# Reworking a three-helix minibinder against the bacterial glycine cleavage system H protein

Target, the glycine cleavage system H protein: MDLSTLKFTKTHEWISVSADGAGALVGISDYAQESLGDVTYVELPKPGKAMKQGDVLATVESVKAASDIFAPAAGTVEAVNDVLTGTPEVINASPYEEGWICRLTLDAGSMEAALASGSLMDAAAYGEFCKGLSE
Starting binder, 74 residues: SRREEVVRELDELQARMLELERMKKRGEGDRREVERQLKETERQRRDLFIELRRLDVEAYHRILREFQRELAAV

Here is the predicted structure of the unmutated complex.
Amino acid sequence: MDLSTLKFTKTHEWISVSADGAGALVGISDYAQESLGDVTYVELPKPGKAMKQGDVLATVESVKAASDIFAPAAGTVEAVNDVLTGTPEVINASPYEEGWICRLTLDAGSMEAALASGSLMDAAAYGEFCKGLSE
Amino acid sequence: SRREEVVRELDELQARMLELERMKKRGEGDRREVERQLKETERQRRDLFIELRRLDVEAYHRILREFQRELAAV
């Protein structure tokens, strides 16, 4: 996966839009998995669930925290990464590849609305954002 | 019971993890050794947490939320 094409949120979700623009993968960043520590459980959404931008899409639980994962854009849950049910530590090992959480079917215009909201950062901006958190 | 034993062990690991996190924040002790012990303690806690979630999900969430609050205060 080419990380330079991802969009990131301030709450550390990433979204990767498909080539045809109709779908997207969602996960959490390397910064997020490092901050959480060892992931112990992922509460995944049910396929078919409709999401607005900012809705709780999933919950990730680790040895030291539970964190909500928010939908970066509006859509409907098309699929979830069932590997995470048995092997949640894949999020720690491969946050941008094998550790994806959910695939959405994007609502028409939802990615444009998400971009216009100012909530999404490209990889360079996200890198600078994270530097400000750690110093 | 197994549930009670797991909770007791988690309480011990939690206290140790908080002490190590305080040491890390204050720069106390050997940094590499503190980080090694944190990683080791996190792995032990992980196994017990997976088991507790299966045995008593309400106790699991209570213990996790309490630890998260205590860690935020470090």

The target is a bacterial H protein, which carries a lipoyl group between the enzymes that break down glycine. Every structure and every outcome described here is computed; nothing has been measured in a laboratory.

The binder is a bundle of three helices, and in the starting model helices 2 and 3 make the contacts. Their site on the target is mixed. Asp38, Glu61 and Glu89 bring negative charge, Val63, Ala65 and Ala66 offer small greasy surfaces, and Lys64 adds a long, positively charged side chain. Thr40 and Tyr41 lie on a neighboring strand.

From helix 2, the binder's Arg46 reaches Asp38, Thr40 and Val63 and pairs with Glu89. Arg53 lies against Tyr41 and pairs with Glu61, while Glu42, Arg45 and Phe49 gather around Val63. From helix 3, Tyr60 and His61 hydrogen-bond to Glu61, and Leu64, Phe67, Gln68 and Leu71 cover the stretch from Lys64 to Ala66.

Each variant below is compared with the baseline, meaning the best design so far.

1. The first variant carries four mutations: glutamine in place of Arg43, lysine in place of Arg53, isoleucine in place of Leu64 and valine in place of Phe67. It ranks worse than the baseline, which stays as it was. In the baseline, Arg53 pairs with the target's Glu61, Leu64 covers Lys64 and the two alanines, and Phe67 rests on Lys64; Arg43 only grazes Asp38. The variant has no reliably modelled pose, so its own contacts are unknown. Lysine keeps the charge, but valine is smaller than phenylalanine, so lost greasy surface may contribute. The four effects can't be separated.

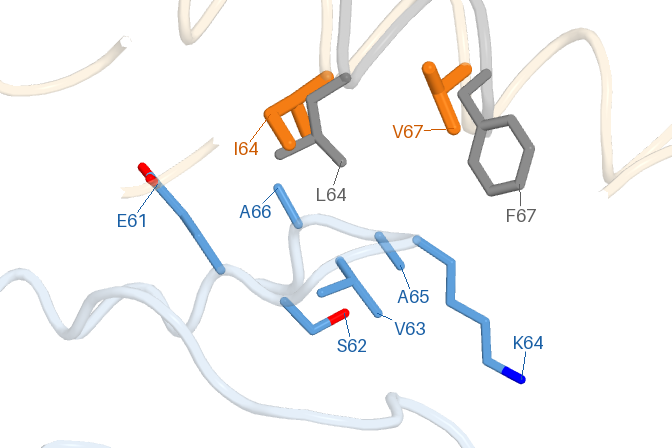
Isoleucine in place of Leu64 and valine in place of Phe67, laid onto the earlier design's pose, with old side chains gray, new ones orange and the target's Glu61, Ser62, Val63, Lys64, Ala65 and Ala66 blue. Throughout, dashed lines are the polar contacts of just the one model drawn; the text follows the consensus of the predictions, so the two can differ.

2. Next come threonine in place of Glu42, glutamine in place of Arg43, glutamate in place of Arg46 and glutamate in place of Gln68. Predicted affinity is lower, and the baseline is kept. Arg46 is the best connected of these residues, touching Asp38, Thr40 and Val63 and pairing with Glu89. Gln68 rests on Ala65 and hydrogen-bonds to the backbone of Ala66. The model can't place the variant with confidence. A likely contributor is charge: glutamate at position 46 would put a negative group near two target acids.

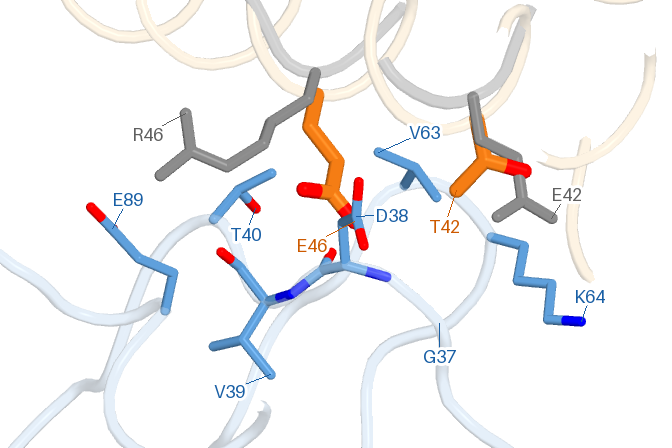
Glutamate in place of Arg46 and threonine in place of Glu42, laid onto the earlier design's pose, near the target's Gly37, Asp38, Val39, Thr40, Val63, Lys64 and Glu89.

3. This variant puts aspartate in place of Glu42, lysine in place of Arg43 and tyrosine in place of Leu64. It is expected to be a weaker binder than the baseline, which doesn't change. Glu42 sits against Val63 on helix 2, and Leu64 against Lys64, Ala65 and Ala66 on helix 3. No dependable pose shows what replaces those contacts. Tyrosine is larger and more polar than leucine, which may suit this patch of small residues poorly, though the other two mutations could also matter.

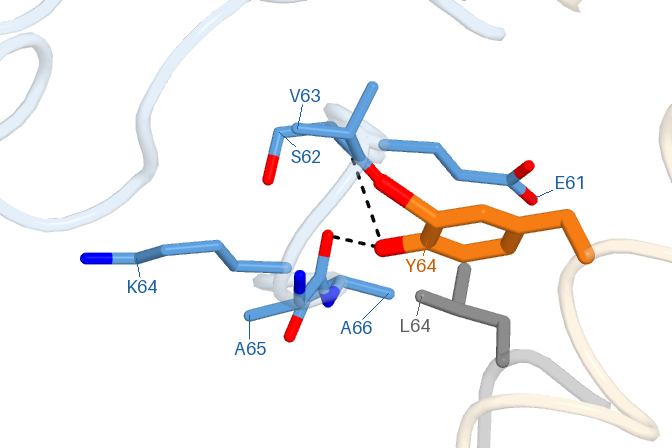
Tyrosine in place of Leu64, beside the target's Glu61, Ser62, Val63, Lys64, Ala65 and Ala66.

4. Here a single mutation, tyrosine in place of Phe49, is tested alone. The variant ranks worse, so phenylalanine remains in the baseline. Phe49 lies on helix 2 with its ring against the target's Val63, and the variant's pose is too uncertain to show where the new ring goes. The two side chains differ only by a hydroxyl group, so the cost may come from placing a polar group beside a greasy valine.

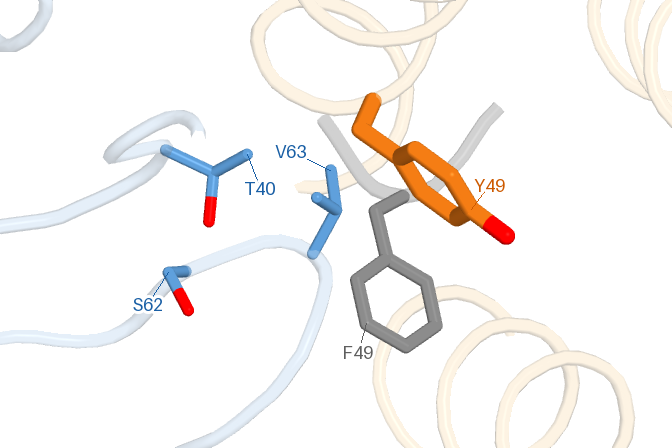
Tyrosine in place of Phe49, near the target's Thr40, Ser62 and Val63.

5. Four mutations arrive together: lysine in place of Arg43, glutamate in place of Arg46, glutamine in place of Phe49 and valine in place of Leu71. The variant is predicted to bind more weakly, and the baseline stands. The original residues include Arg46 with its pairing to Glu89, Phe49 against Val63, and Leu71 against Lys64 near the end of helix 3. Again there is no trustworthy pose for comparison. Reversed charge at 46 and a polar side chain at 49 are both plausible causes, but the set doesn't tell them apart.

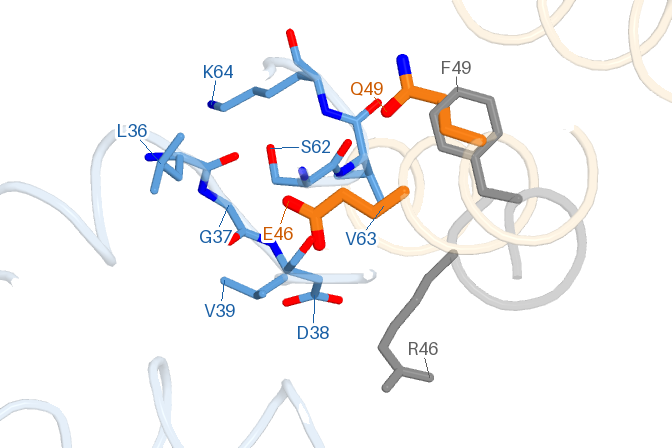
Glutamate in place of Arg46 and glutamine in place of Phe49, laid onto the earlier design's pose, near the target's Leu36, Gly37, Asp38, Val39, Ser62, Val63 and Lys64.

6. The only mutation in this variant is tryptophan in place of Gln68, on helix 3. Predicted affinity is lower than the baseline's, so glutamine stays. Gln68 makes a compact pair of contacts, resting on Ala65 while hydrogen-bonding to the backbone of Ala66. With tryptophan, the modelled complex is no longer well defined. Tryptophan is much bulkier than glutamine, and size is the simplest explanation.

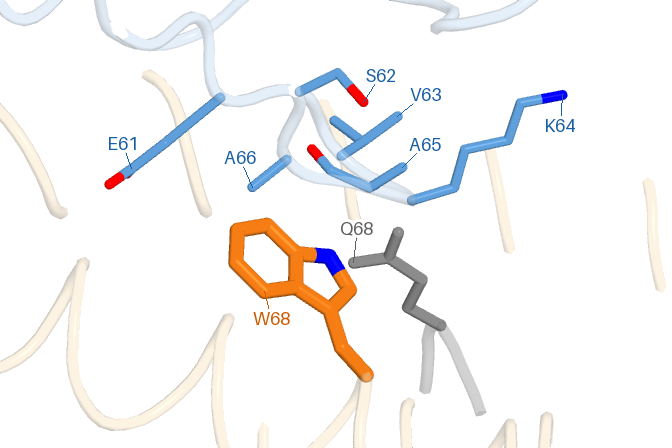
Tryptophan in place of Gln68, beside the target's Glu61, Ser62, Val63, Lys64, Ala65 and Ala66.

7. Another single mutation follows, glutamine in place of Leu64. This variant ranks lower than the baseline, and leucine is retained. Leu64 covers Lys64, Ala65 and Ala66 from helix 3. The model offers no firm placement for the glutamine. Since glutamine is similar in length but polar, the result suggests that a greasy side chain matters here.

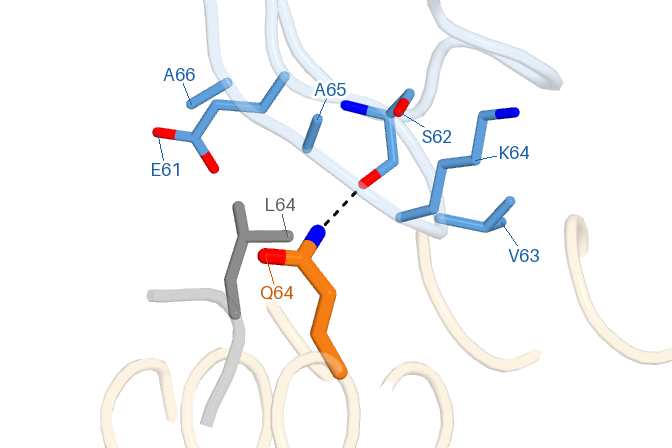
Glutamine in place of Leu64, beside the target's Glu61, Ser62, Val63, Lys64, Ala65 and Ala66.

8. Glutamate in place of Arg3, asparagine in place of Asp56 and histidine in place of Gln68 make up this variant. It ranks worse, and the baseline is unchanged. Arg3 on helix 1 and Asp56 in a loop have no steady contact with the target, so only Gln68, with its contacts to Ala65 and Ala66, belongs to the modelled interface. No settled pose is available for the variant. The contacts don't say whether histidine or one of the distant mutations is responsible.

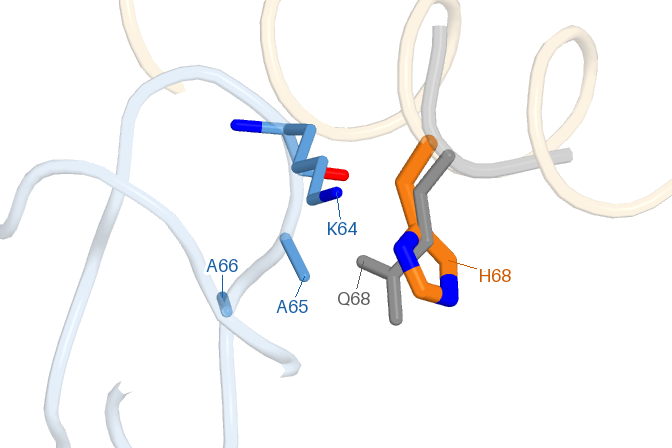
Histidine in place of Gln68, laid onto the earlier design's pose, near the target's Lys64, Ala65 and Ala66.

9. This variant combines phenylalanine in place of Met17, tyrosine in place of Phe49, lysine in place of Arg54 and histidine in place of Gln68. It ranks better and becomes the new baseline, with all four mutations carried forward. His68 now hydrogen-bonds to the backbone of Ser62 and Ala65 and rests on Lys64 and Ala65, a wider reach than glutamine had. Tyr49 still sits against Val63, while Phe17 and Lys54 touch nothing steadily. Elsewhere, Arg46 pairs with Asp38, and Arg53 gives up its pairing with Glu61 for a hydrogen bond to the backbone of Thr40. Histidine's added contacts may help, but the gain belongs to the set.

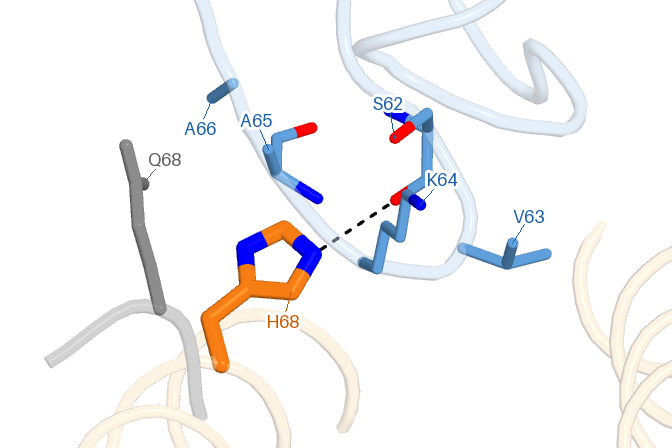
Histidine in place of Gln68, near the target's Ser62, Val63, Lys64, Ala65 and Ala66.

10. From the new baseline, this variant has histidine in place of Arg46, threonine in place of Arg53, glutamine in place of His68 and aspartate in place of Leu71. It ranks far worse, and the baseline holds. This time there is a pose to read. His46 keeps contact with Asp38 but loses the salt bridge and Val63. Thr53 still touches Tyr41 without the hydrogen bond to Thr40. Gln68 shifts to Val63, Asp71 makes no steady contact, and Arg45 loses its hydrogen bond to Val63. New contacts from Ile50 to Pro88 and from Lys54 to Gly86 don't make up for this. Less positive charge beside the target's acids is one probable factor among several.

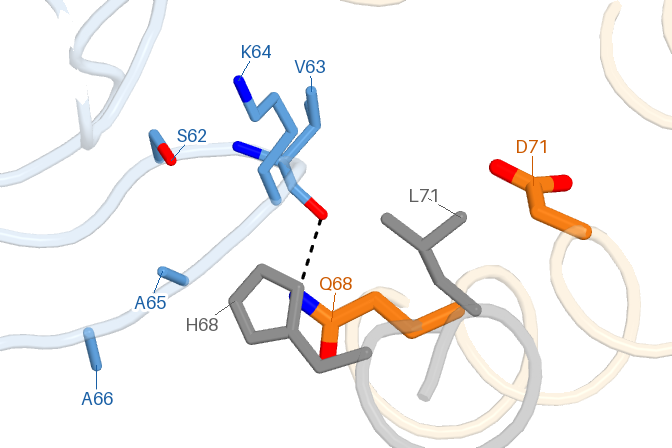
Glutamine in place of His68 and aspartate in place of Leu71, near the target's Ser62, Val63, Lys64, Ala65 and Ala66.

11. Glutamate in place of Arg46 now appears by itself. The variant is expected to be a far weaker binder, so arginine remains in the baseline. Arg46 lies against Asp38 and Val63 and forms a salt bridge with Asp38. No confident arrangement emerges once it is replaced. The inference is simple: glutamate turns an attraction to Asp38 into a repulsion. Being a lone mutation, this is clear predicted evidence against a negative charge at position 46.

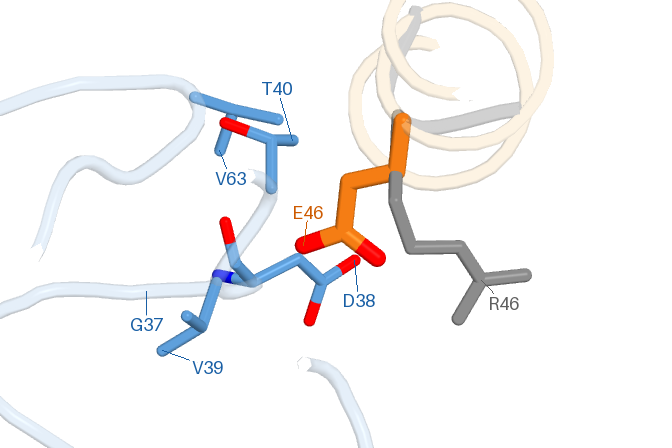
Glutamate in place of Arg46, laid onto the earlier design's pose, near the target's Gly37, Asp38, Val39, Thr40 and Val63.

12. The next variant has glutamate in place of both Arg46 and Arg53, plus tyrosine in place of Phe67. It ranks far lower than the baseline, which is kept. Arg46 pairs with Asp38, Arg53 hydrogen-bonds to the backbone of Thr40 and lies on Tyr41, and Phe67 only brushes Val63. The variant's pose can't be trusted. Glutamate at 46 is costly in the model on its own, so it probably contributes here, while the shares of the other two mutations remain unknown.

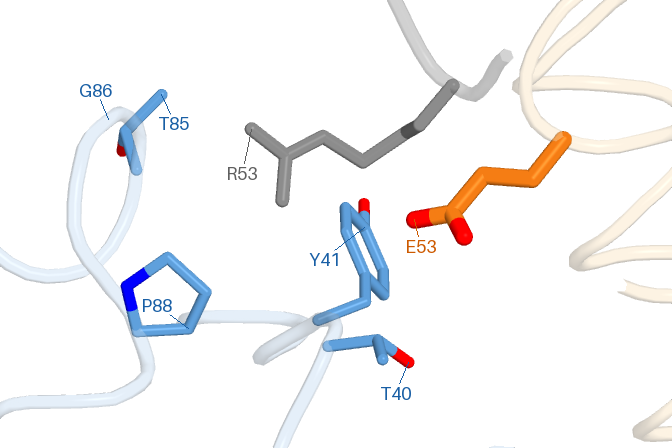
Glutamate in place of Arg53, near the target's Thr40, Tyr41, Thr85, Gly86 and Pro88.

13. Tyrosine in place of Arg53, glycine in place of Tyr60 and methionine in place of Leu64 are combined here. Predicted affinity is far lower, and the baseline doesn't move. Tyr60, on helix 3, hydrogen-bonds to Thr40 and Glu61 and rests on Thr40 and Tyr41; Leu64 sits against Glu61. The modelling gives no firm view of the variant's interface. Glycine has no side chain with which to replace Tyr60's contacts, a likely part of the loss, though not one this set isolates.

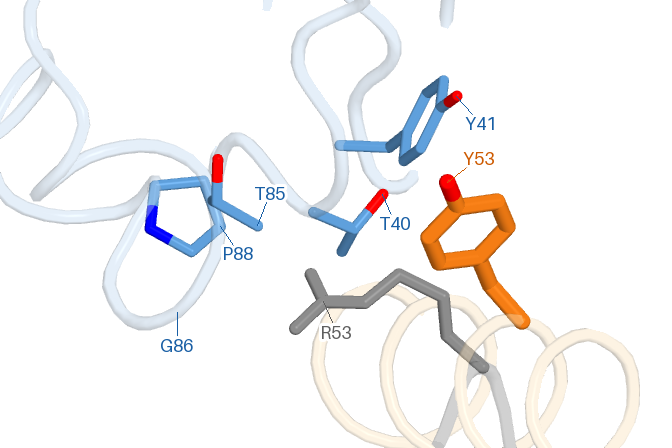
Tyrosine in place of Arg53, laid onto the earlier design's pose, near the target's Thr40, Tyr41, Thr85, Gly86 and Pro88.

14. This variant carries aspartate in place of Glu42, proline in place of Arg45, histidine in place of Leu64 and asparagine in place of Arg65. It ranks far worse, leaving the baseline as it was. Arg45 hydrogen-bonds to the backbone of Val63, and Arg65 forms a salt bridge with Glu61; Glu42 and Leu64 add contacts to Val63 and Glu61. None of the replacements can be placed reliably. Proline commonly disrupts helices, and asparagine can't supply arginine's charge, so either could contribute.

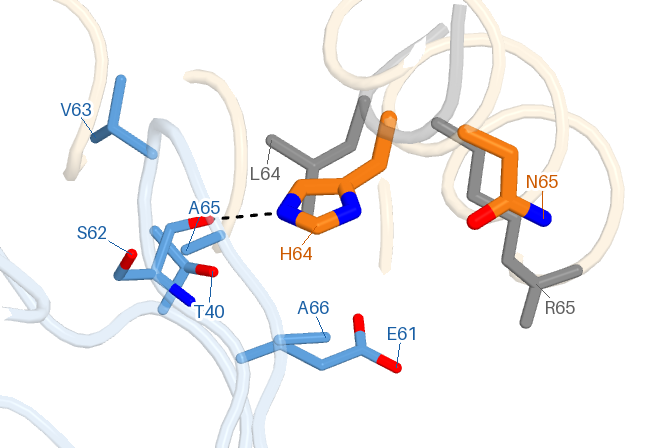
Histidine in place of Leu64 and asparagine in place of Arg65, near the target's Thr40, Glu61, Ser62, Val63, Ala65 and Ala66.

15. Leucine in place of Arg45 is the sole mutation in this variant. It ranks far better and becomes the new baseline. Arg45 had hydrogen-bonded to the backbone of Val63; Leu45 instead rests against Val63 itself. Around it, Glu42 gains contact with Asp38 and a hydrogen bond to its backbone, and Phe17 now reaches Lys64, while Arg46 lets go of Val63. A greasy side chain suits a greasy valine, which probably explains much of the predicted gain.

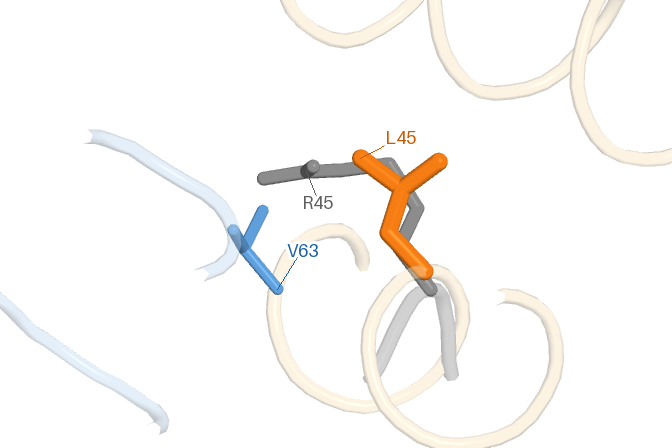
Leucine in place of Arg45, beside the target's Val63.

16. Three mutations are made on that design: phenylalanine in place of Asp11, lysine in place of Glu35 and phenylalanine in place of Tyr49. The variant is predicted to bind more tightly and becomes the baseline. Phe11 and Lys35, like the residues they replace, have no steady contact with the target. Tyr49 had touched Thr40 and Val63, whereas Phe49 keeps only Thr40, and His61 drops its contact with Tyr41. With contacts lost rather than gained, the interface doesn't explain the improvement, and no single mutation can claim it.

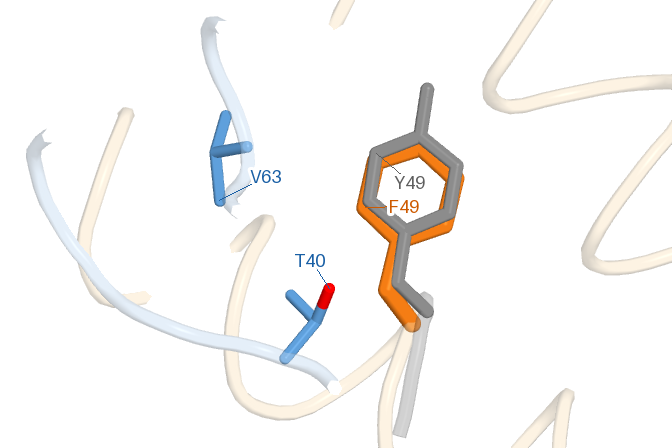
Phenylalanine in place of Tyr49, near the target's Thr40 and Val63.

17. A single mutation on helix 3 puts phenylalanine in place of His61. The variant ranks far worse, so histidine stays in the baseline. His61 merely grazes Glu61, yet Phe61 settles against both Tyr41 and Glu61, and Arg53 regains a hydrogen bond to the backbone of Thr40. The one listed loss is Phe17's contact with Lys64. On contacts alone this looks like a fair exchange, so the size of the predicted drop goes unexplained.

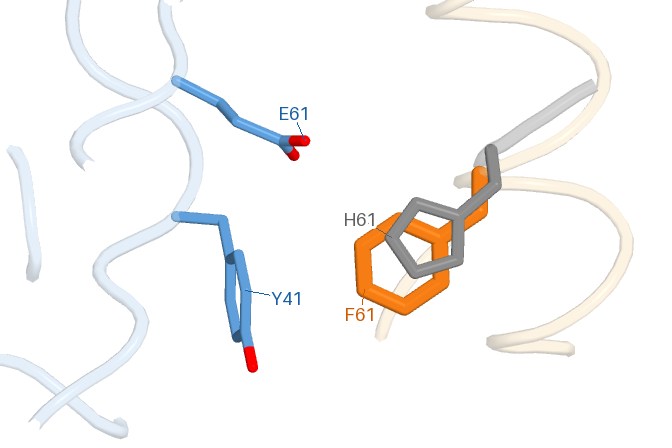
Phenylalanine in place of His61, near the target's Tyr41 and Glu61.

18. The last variant has valine in place of Lys39, lysine in place of Glu42, histidine in place of Phe49 and methionine in place of Leu71. It is expected to be a much weaker binder, and the baseline is retained. Glu42 touches Asp38, Val63 and Lys64 and hydrogen-bonds to Asp38's backbone, even though its charge matches that of Asp38's side chain. Phe49 rests on Thr40 and Leu71 on Lys64; Lys39 has no steady contact. The variant lacks a dependable pose. Lysine at 42 would bring positive charge near Lys64, a possible cost among four mutations.

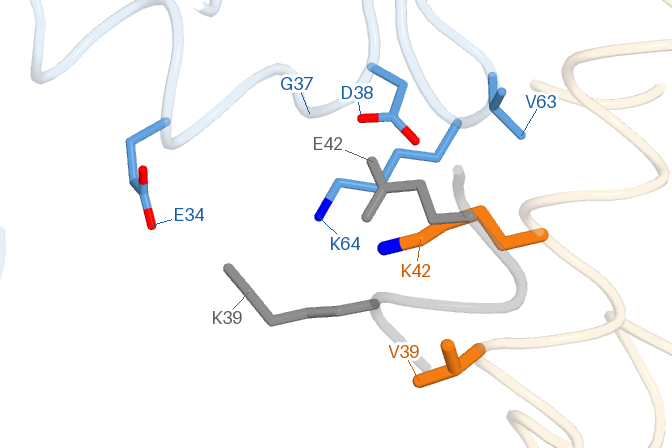
Lysine in place of Glu42 and valine in place of Lys39, near the target's Glu34, Gly37, Asp38, Val63 and Lys64.

The best design overall is the variant from trial 16, which ranks far better than the starting binder and has a confidently predicted interface.

Final binder: SRREEVVRELFELQARFLELERMKKRGEGDRREVKRQLKETERQLRDLFIELRKLDVEAYHRILREFHRELAAV

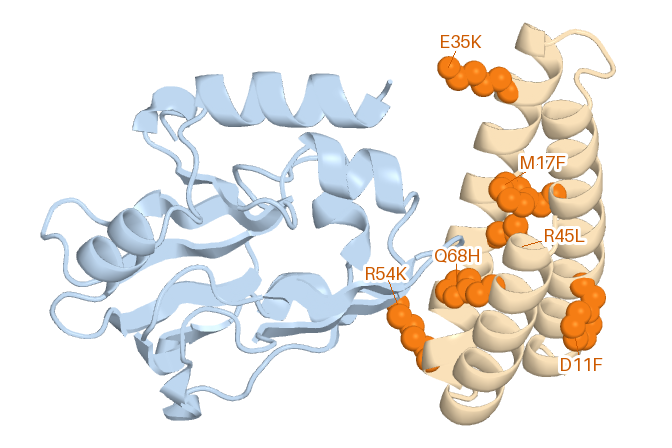
The whole final complex, with the target pale blue, the binder pale orange and the side chains that differ from the start shown as orange spheres.

What does this target want from a binder? The predictions favor a greasy center with selected polar contacts around it. The clearest lesson is at position 45, where leucine against Val63 is strongly preferred to arginine. Nearby, position 64 favors leucine: glutamine alone ranks worse, and the sets containing isoleucine, tyrosine, methionine or histidine also fall behind, though those sets don't isolate the position.

Position 46 favors arginine beside Asp38, Thr40 and Glu89. Glutamate is the side chain to avoid there, since it ranks far worse even alone. At 42, glutamate is the safer choice because it can hydrogen-bond to Asp38's backbone; threonine, aspartate and lysine appear only in losing sets. Arginine at 53, against Tyr41, and tyrosine at 60, with its hydrogen bonds to Thr40 and Glu61, look worth keeping for the same tentative reason.

Position 49 favors an aromatic ring. Phenylalanine beats tyrosine in the starting design, but tyrosine also appears in a winning set, so the preference depends on its surroundings. Position 68 suits a side chain that hydrogen-bonds to the backbone around Ser62 to Ala65. Histidine does this in the final design, although it has featured in both losing and winning sets; tryptophan is disfavored. Histidine at 61 is also best left alone, as phenylalanine there adds contacts yet ranks far worse.

Around Lys64, leucine at 71 and phenylalanine at 17 provide greasy contact, while phenylalanine at 67 rests on Val63. Their individual value remains untested. Overall, the predictions favor greasy side chains facing Val63 and positive charge facing the acids, and they warn against judging a mutation by its number of contacts alone.